# Substitutions in a minibinder against YbeY

An arginine reaches out from a loop at the edge of this site on YbeY, an rRNA maturation RNase from Chlamydiifrater. Beyond it, strands and a helix offer a largely hydrophobic surface, interrupted by a glutamate and bordered by an acidic loop. The binder is a helical protein of 82 residues.

Target sequence: MKVFVSNRQKSVPISSQSVKRVVGFVIENLSVSTDFLYVHFVGERALAKLHSQLFNDPSLTDTITVPIDAPGEPCSPHVLGEIFIDPKAAQRYLSKKAKEITHEALYEEITRYLVHSILHLVGYDDIDPKDRKRMKTKENFYLSMLKEADLIIKA

Starting binder: NNKNMTAGEIIKEMRKLFLEIRKELDEVDDPLLEFITAVQQKEGMQQAREYLKKGGDKEELIKLLEKAKELKNKVKRKKAAQ

This is the structural model for those sequences.
């Protein structure tokens, strides 16, 4: 599997190599076979444009996922999908909860956004309350394993 | 010559085109164009899978291939304008 990372924003430093390690760990643990996965870090205005232009949806979002080939689909090359993340959304979220945001809390939340997006690509959903709880449980499981392995996204 | 291709050949060519487009996009600073490419690939592959399962009009597959060629040209023009 090859993970492609692009960083189109400058507000939050992102190590592309740390992102690739997180994706590799989570995909291997999920036992998903794929050839390519794409992760894009974009700015707040760019993500809002993407969301409004294609979905015609006034809702704010911190991530967009575009599934391409389903897990287990017999194709070559297999492209699992693309993920678009506004890492500054993590700052906005944490700022609502606390006066001070630690470096660790910020990058942990960005990692959670990535895990959440990967879970969407492999078929997890968060539309109804039962699915949202199941998604949250999986996010927490992977975030805990990543923290223990020192695989949190880094600057 | 798209009319002489089998459905399988058209689908394979579409996948090849999207890989080529993504390589070009690595040199283009345009998140919207990245996103449009991803959505077009998602929708195109979904229609291709439906054709393989249920059959249908091969002209629809040819239209998808032509749309991918147009997208490649758009990405090349955007790259050249930088």
């Amino acid at each position: 599997m090859k993970v492609f990372v692009s960083n189109r924003q400058k507000s939050v430093p992102i190590s592309s190599q740390s992102v690739k390690r997180v994706v590799g760990f989570v995909i291997e643990n999920l036992s998903v076979s794929t050839d390519f996965l794409y992760v894009h870090f974009v700015g707040e205005r760019a993500l809002a444009k993407l969301h409004s232009q294609l979905f015609n949806d006034p809702s704010l979002t911190d991530t967009i996922t575009v599934p391409i080939d389903a897990p287990g689909e017999p194709c070559s090359p297999h492209v699992l999908g693309e993920i678009f993340i506004d890492p500054k959304a993590a700052q906005r979220y944490l700022s609502k909860k606390a006066k001070e945001i630690t470096h660790e809390a910020l990058y942990e939340e960005i990692t959670r956004y990535l895990v959440h997006s990967i879970l969407h690509l492999v078929g997890y959903d968060d539309i109804d309350p039962k699915d949202r709880k199941r998604m949250k449980t999986k996010e927490n499981f992977y975030l805990s394993m990543l923290k223990e392995a020192d695989l949190i996204i880094k600057a | 010559n798209n009319k002489n291709m089998t459905a399988g050949e058209i689908i394979k060519e579409m996948r090849k085109l999207f890989l080529e487009i993504r390589k070009e996009l690595d040199e283009v600073d345009d998140p919207l164009l990245e996103f449009i490419t991803a959505v077009q690939q998602k929708e195109g592959m979904q229609q291709a899978r439906e054709y393989l399962k249920k059959g249908g009009d091969k002209e629809e597959l040819i239209k998808l291939l032509e749309k991918a060629k147009e997208l490649k040209n758009k990405v090349k023009r955007k790259k050249a304008a930088q």

All structures and binding outcomes here come from computation, and none has been measured. Each variant is built on the best design so far, called the parent, and compared with it.

## L25I

On this prediction, L25I would make binding much weaker. The binder's L25, in helix 1, only grazes the target's R8, yet with isoleucine the model finds no reliable placement for the binder. So light a contact does not explain the loss. Leucine stays.

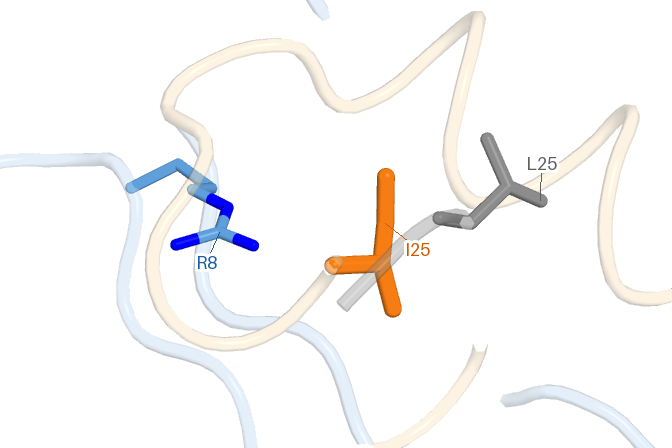
L25I beside target R8, with the old side chain in gray, the new one in orange and target residues in blue. These views use one predicted model apiece and draw its polar contacts as dashes; the discussion ignores those that don't recur across predictions.

## E34L

With E34L, predicted binding goes up. In helix 2, the binder's glutamate forms a salt bridge with target R8 and a hydrogen bond to H40. Leucine gives up those bonds and rests against R8, H40 and F84, which suggests that nonpolar packing is worth more here than charge pairing.

Nearby, binder L25 gains a backbone hydrogen bond to R8, and binder P31 shifts from the target's R8 and V42 to A46. This variant becomes the parent.

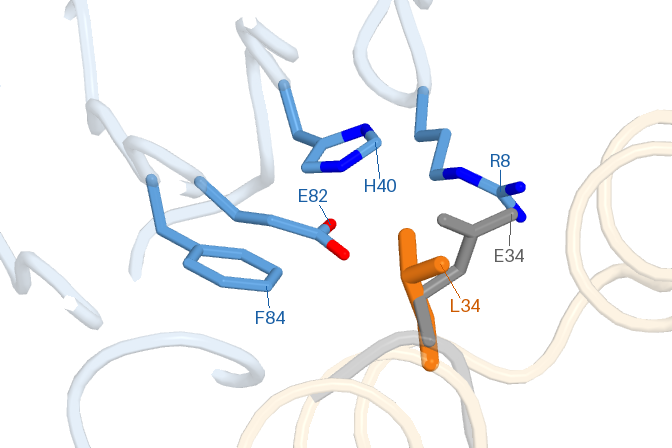
E34L with target R8, H40, E82 and F84.

## R15Q, D29E and L34T

Together, R15Q, D29E and L34T sharply reduce predicted engagement, leaving no convincing complex. Glutamine lacks the charge that binder R15 offers to target D69, threonine has less nonpolar surface for F84, and D29E lengthens a loop side chain near R8. Any of these could contribute, and none is kept.

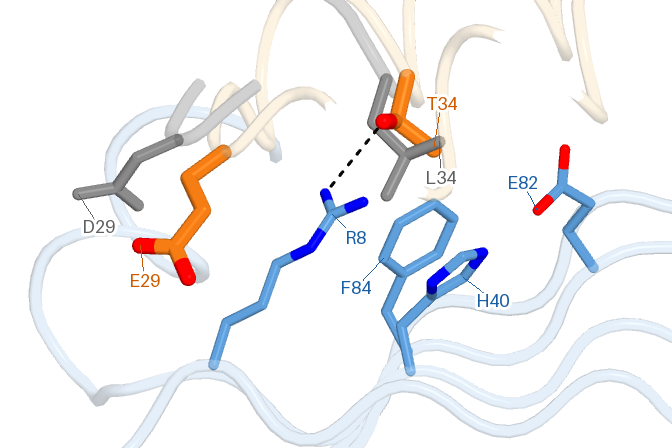
L34T and D29E with target R8, H40, E82 and F84.

## R22H

The binder bearing R22H is predicted to engage the target more tightly than the parent does. In helix 1, arginine lies against target Y38 and E82 and forms a salt bridge with the latter. Histidine keeps both neighbours and hydrogen-bonds to E82, while binder R15 gains packing against target P77. A compact ring may satisfy the glutamate with less flexibility to lose. R22H joins E34L in the parent.

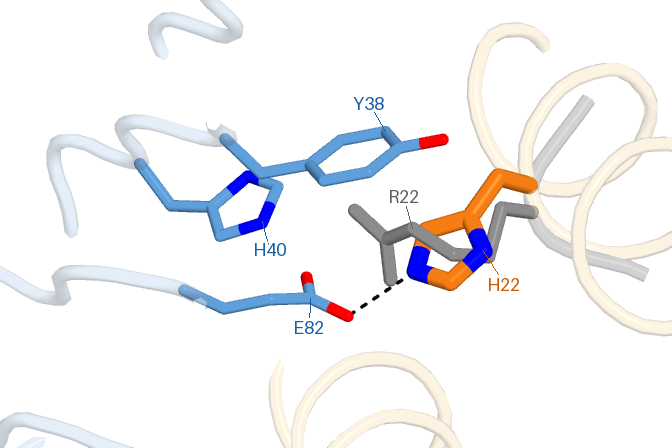
R22H with target Y38, H40 and E82.

## K23E, F35L and Q41H

On this prediction, K23E, F35L and Q41H would make binding much weaker. Binder position 23 has no lasting contact before or after. At 35, leucine keeps target L50, L54 and F84 but trades V66 for I64. Histidine at 41 adds V79 to the existing I68 contact, and binder R49 gains a salt bridge with E73.

Losing an aromatic ring from the hydrophobic patch may be costly, but the contacts point to no clear culprit. The parent stands.

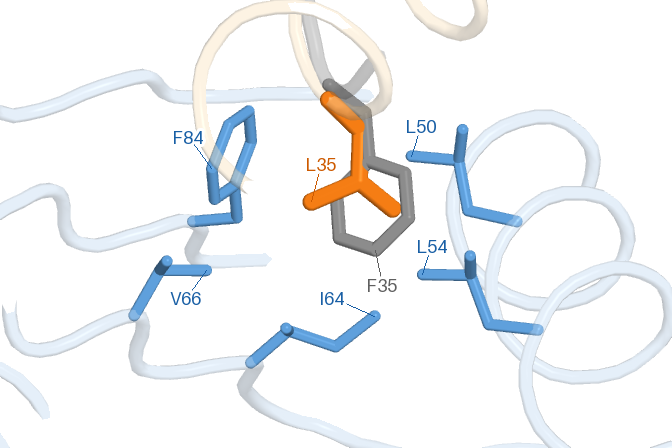
F35L with target L50, L54, I64, V66 and F84.

## R49K

With R49K, predicted binding stays about where it was. The binder's R49, in helix 2, hydrogen-bonds to the backbone of target I68, pairs with D69 and leans on E73. Lysine does the same and adds a salt bridge with E73. Either positive side chain seems to suit the acidic loop in this parent, and arginine is retained.

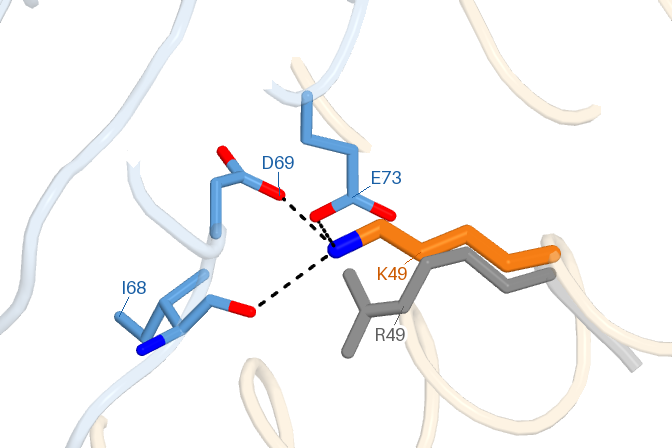
R49K with target I68, D69 and E73.

## L19V, L25I and R49K

The combination of L19V, L25I and R49K reduces predicted engagement and is dropped. Valine at 19 still touches target F36, isoleucine at 25 keeps the backbone hydrogen bond to R8, and lysine again pairs with D69 and E73.

These contacts leave the decline unexplained, although valine and isoleucine both branch near the backbone and generally suit helices less well than leucine. The complex does hold together in the model, so L25I does not always disrupt it.

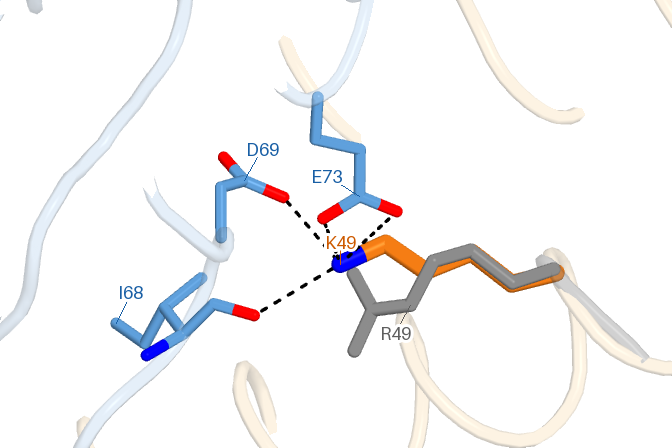
R49K, from the combined variant, with target I68, D69 and E73.

## A38M

The binder bearing A38M is expected to hold the target far less tightly, and no dependable bound structure emerges. Binder A38, in helix 2, tucks its methyl group against target V66, E82 and F84. Methionine probably needs more room than that spot allows, and alanine stays.

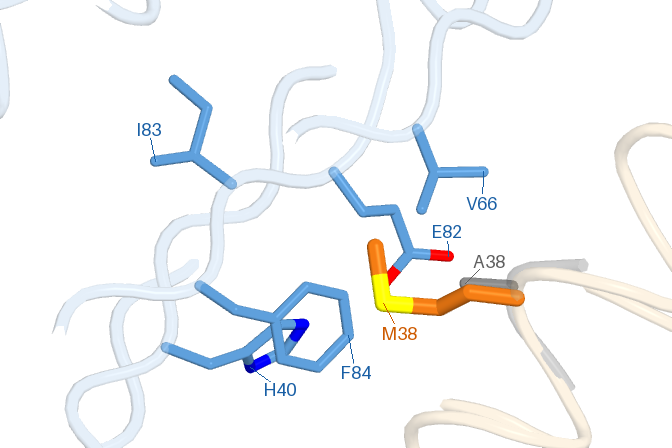
A38M laid onto the parent's pose, with target H40, V66, E82, I83 and F84.

## R15N, L34N and A38Y

On this prediction, R15N, L34N and A38Y would weaken binding greatly, with the binder's position left uncertain. The substitutions remove a charge facing target D69, put a polar amide by H40 and F84, and introduce a large ring beside V66. Each is a plausible liability, but their effects cannot be separated. All are discarded.

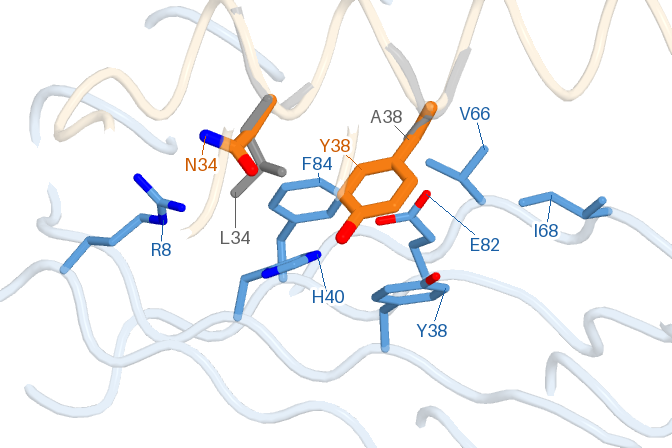
A38Y and L34N laid onto the parent's pose, with target residues including R8, H40, V66, E82 and F84.

## A38V

With A38V, predicted binding falls steeply, and the model cannot place the binder reliably. Valine is only modestly larger than the alanine that meets target V66, E82 and F84. Even that bulk may be too much, perhaps compounded by valine's lower preference for helices. The parent is unchanged.

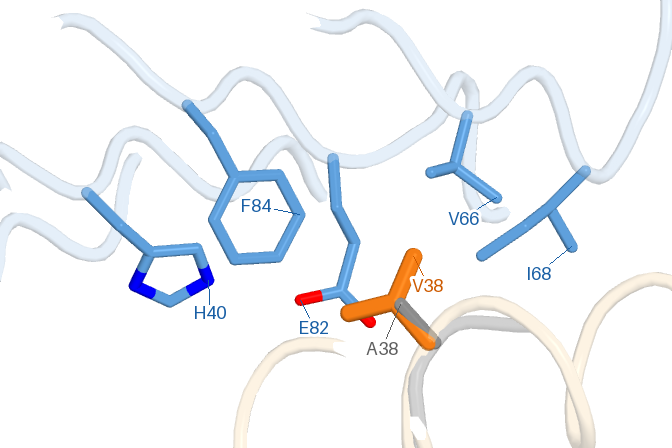
A38V laid onto the parent's pose, with target H40, V66, I68, E82 and F84.

## R15L, H22Y and L34N

The effect of R15L, H22Y and L34N is a large drop in computed engagement, with no trustworthy complex to inspect. Leucine cannot form the salt bridge to target D69, tyrosine may not reproduce histidine's fit at Y38 and E82, and asparagine replaces nonpolar packing on F84. The blame cannot be divided, and the set is dropped.

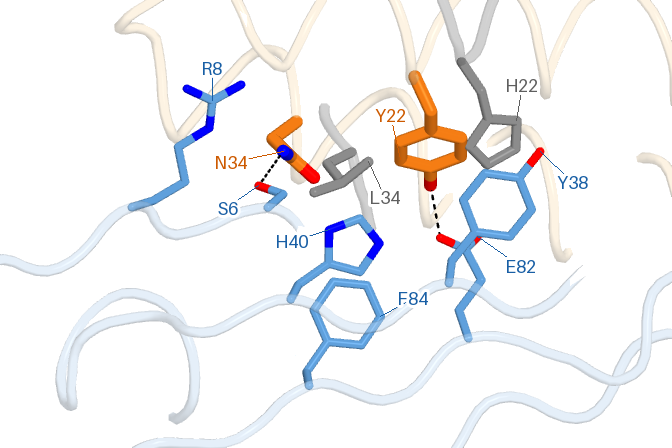
L34N and H22Y with target S6, R8, Y38, H40, E82 and F84.

## H22W

The binder bearing H22W is predicted to engage far less tightly than the parent and has no well-defined docking position. Histidine fits against target Y38 while hydrogen-bonding to E82. Since the long but flexible arginine also fits there, tryptophan's broad, rigid ring is the likely problem. Histidine stays.

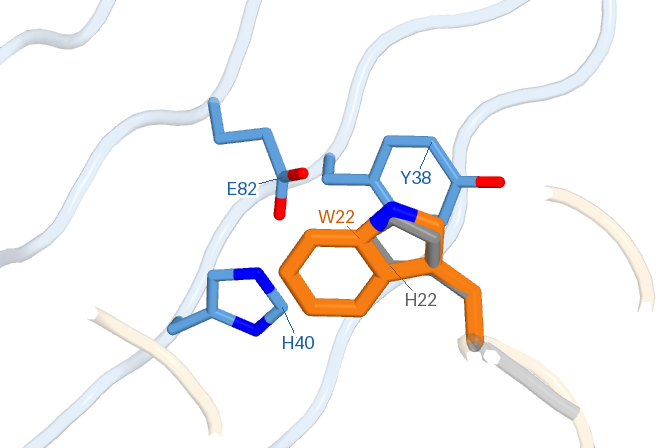
H22W laid onto the parent's pose, with target Y38, H40 and E82.

## D29M

On this prediction, D29M would make binding much weaker, and the bound arrangement becomes uncertain. Binder D29 only brushes target R8, so its contacts do not account for the result. Aspartate may help shape the loop leading into helix 2, and it is retained.

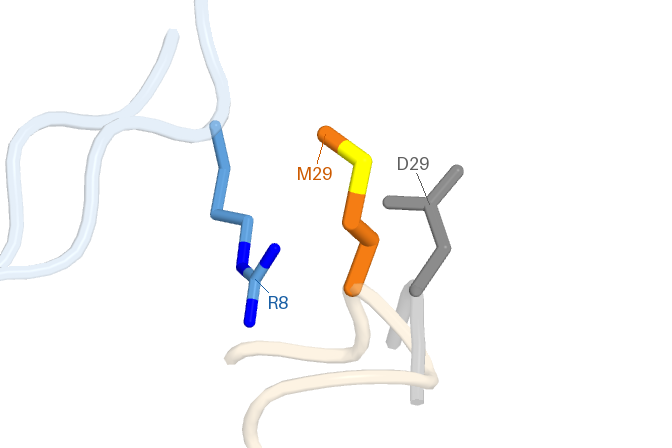
D29M beside target R8.

## R15A

With R15A, predicted binding drops sharply and no credible complex remains. From helix 1, binder R15 pairs with target D69, lies along C75 and P77, and hydrogen-bonds to the P77 backbone. Alanine has neither the reach nor the charge for this role, suggesting that the link to this loop matters. The substitution is rejected.

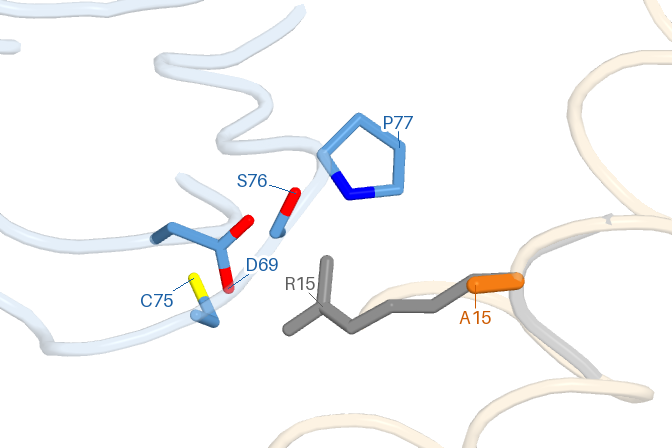
R15A laid onto the parent's pose, with target D69, C75, S76 and P77.

## A38S, K42H and R49M

Together, A38S, K42H and R49M greatly reduce modelled engagement and leave the binder without a clear placement. Serine brings a hydroxyl into alanine's close contact, histidine replaces the lysine lying on target V66 and P67, and methionine removes a charge facing D69. No single cause is isolated, and none of these is carried forward.

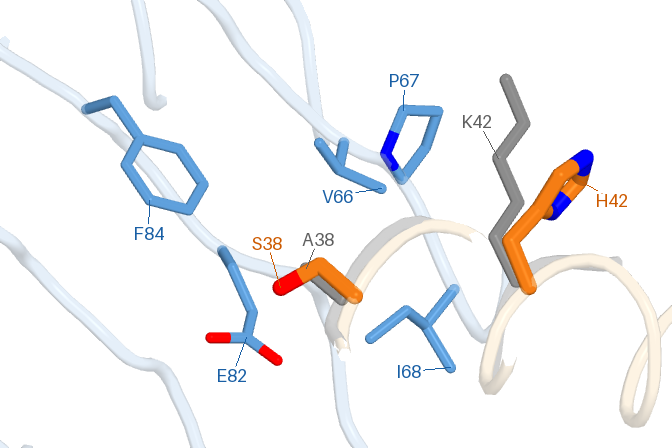
A38S and K42H laid onto the parent's pose, with target V66, P67, I68, E82 and F84.

## R49Q

The binder bearing R49Q is expected to bind far less tightly, with no reliable structure for the complex. Glutamine could in principle keep arginine's hydrogen bond to the target's I68 backbone, but not its salt bridge with D69. Because lysine is tolerated in this same parent, positive charge looks like the important property. Arginine stays.

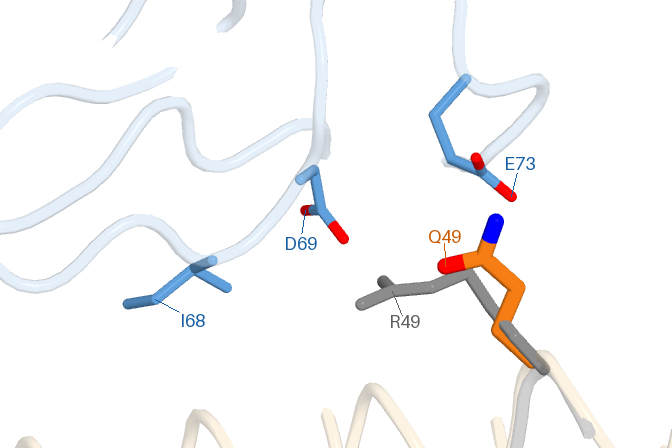
R49Q laid onto the parent's pose, with target I68, D69 and E73.

## A38L

On this prediction, A38L would make binding much weaker, again without a convincing bound position. Leucine suits helices well, so its failure alongside methionine and valine points to crowding against target V66, E82 and F84. The parent keeps alanine.

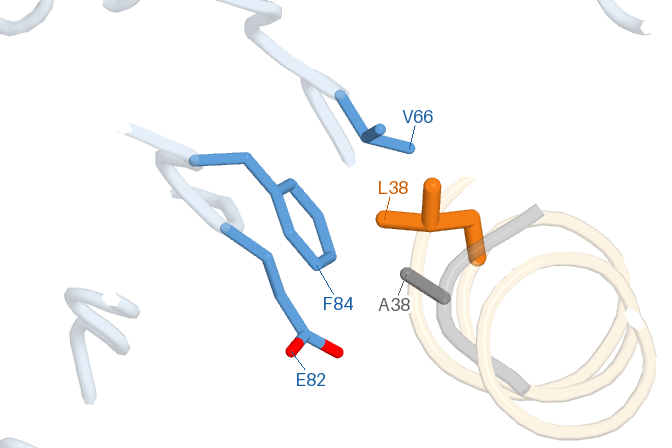
A38L laid onto the parent's pose, with target V66, E82 and F84.

## R15K, F35Y and Q41M

With R15K, F35Y and Q41M, predicted binding goes up. Lysine at 15 loses contact with target C75 but preserves the D69 salt bridge and the interactions with P77. Tyrosine at 35 keeps an aromatic ring against L50, L54, V66 and F84 and also reaches I64. Methionine at 41 extends from I68 to V79, and binder R49 gains a salt bridge with E73.

Fuller hydrophobic coverage may explain the gain, though no substitution can be credited alone. The much weaker variant containing F35L and Q41H also reaches I64 and V79, so touching them is not enough. All three substitutions enter the parent.

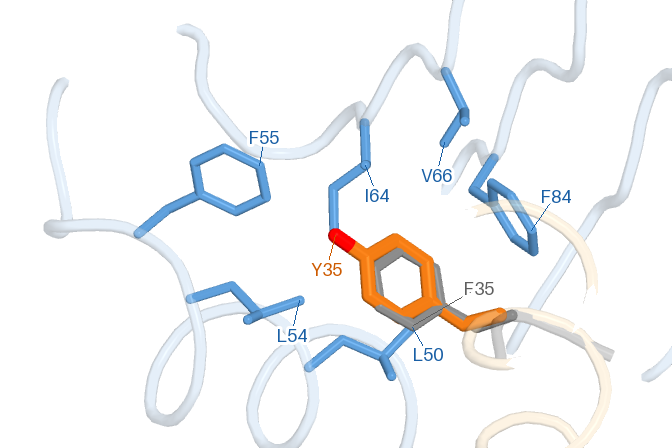
F35Y with target L50, L54, F55, I64, V66 and F84.

## R49K on the updated parent

This time, R49K reduces predicted engagement relative to the parent. Both side chains hydrogen-bond to the target's I68 backbone and form salt bridges with D69 and E73, so the contacts show no obvious loss. One possibility is that lysine has nothing left to add now that arginine also pairs with E73. Arginine is kept.

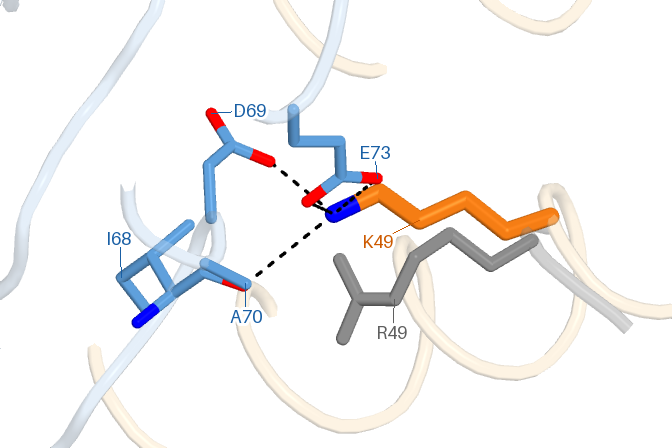
R49K with target I68, D69, A70 and E73.

## What YbeY asks of a binder

The best design carries R15K, R22H, E34L, F35Y and Q41M. It is predicted to bind far better than the starting design, and its interface is modelled with confidence.

Final binder: NNKNMTAGEIIKEMKKLFLEIHKELDEVDDPLLLYITAVQMKEGMQQAREYLKKGGDKEELIKLLEKAKELKNKVKRKKAAQ

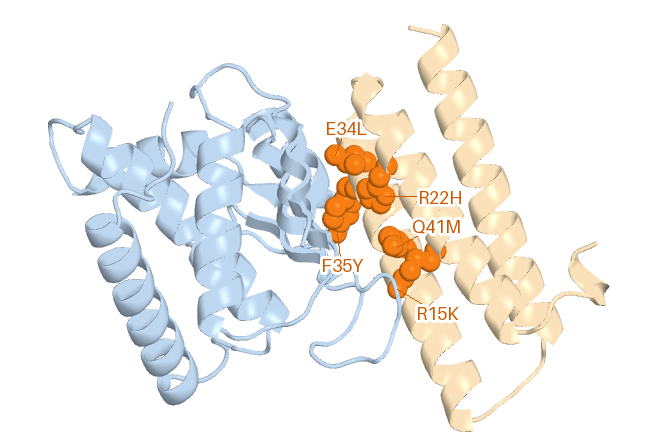
The whole final complex, with the target in pale blue, the binder in pale orange and side chains that differ from the start as orange spheres.

The predictions favor a nonpolar face on binder helix 2. Leucine at 34 covers target H40 and F84, an aromatic ring at 35 meets the patch around L50, L54 and V66, and alanine at 38 allows a close approach. Methionine at 41 and lysine at 42 continue the packing toward the target's P67, I68 and V79, although Y35 and M41 are supported only as part of a combination.

Around that face, the predictions favor long, positive side chains at binder positions 15 and 49 for the acidic loop, with arginine preferred at 49 in the final design, and histidine at 22 for target E82. They argue against enlarging A38, removing either positive charge or placing tryptophan at 22. They also urge caution at binder L25 and D29, where substitutions can be costly despite little side-chain contact with the target.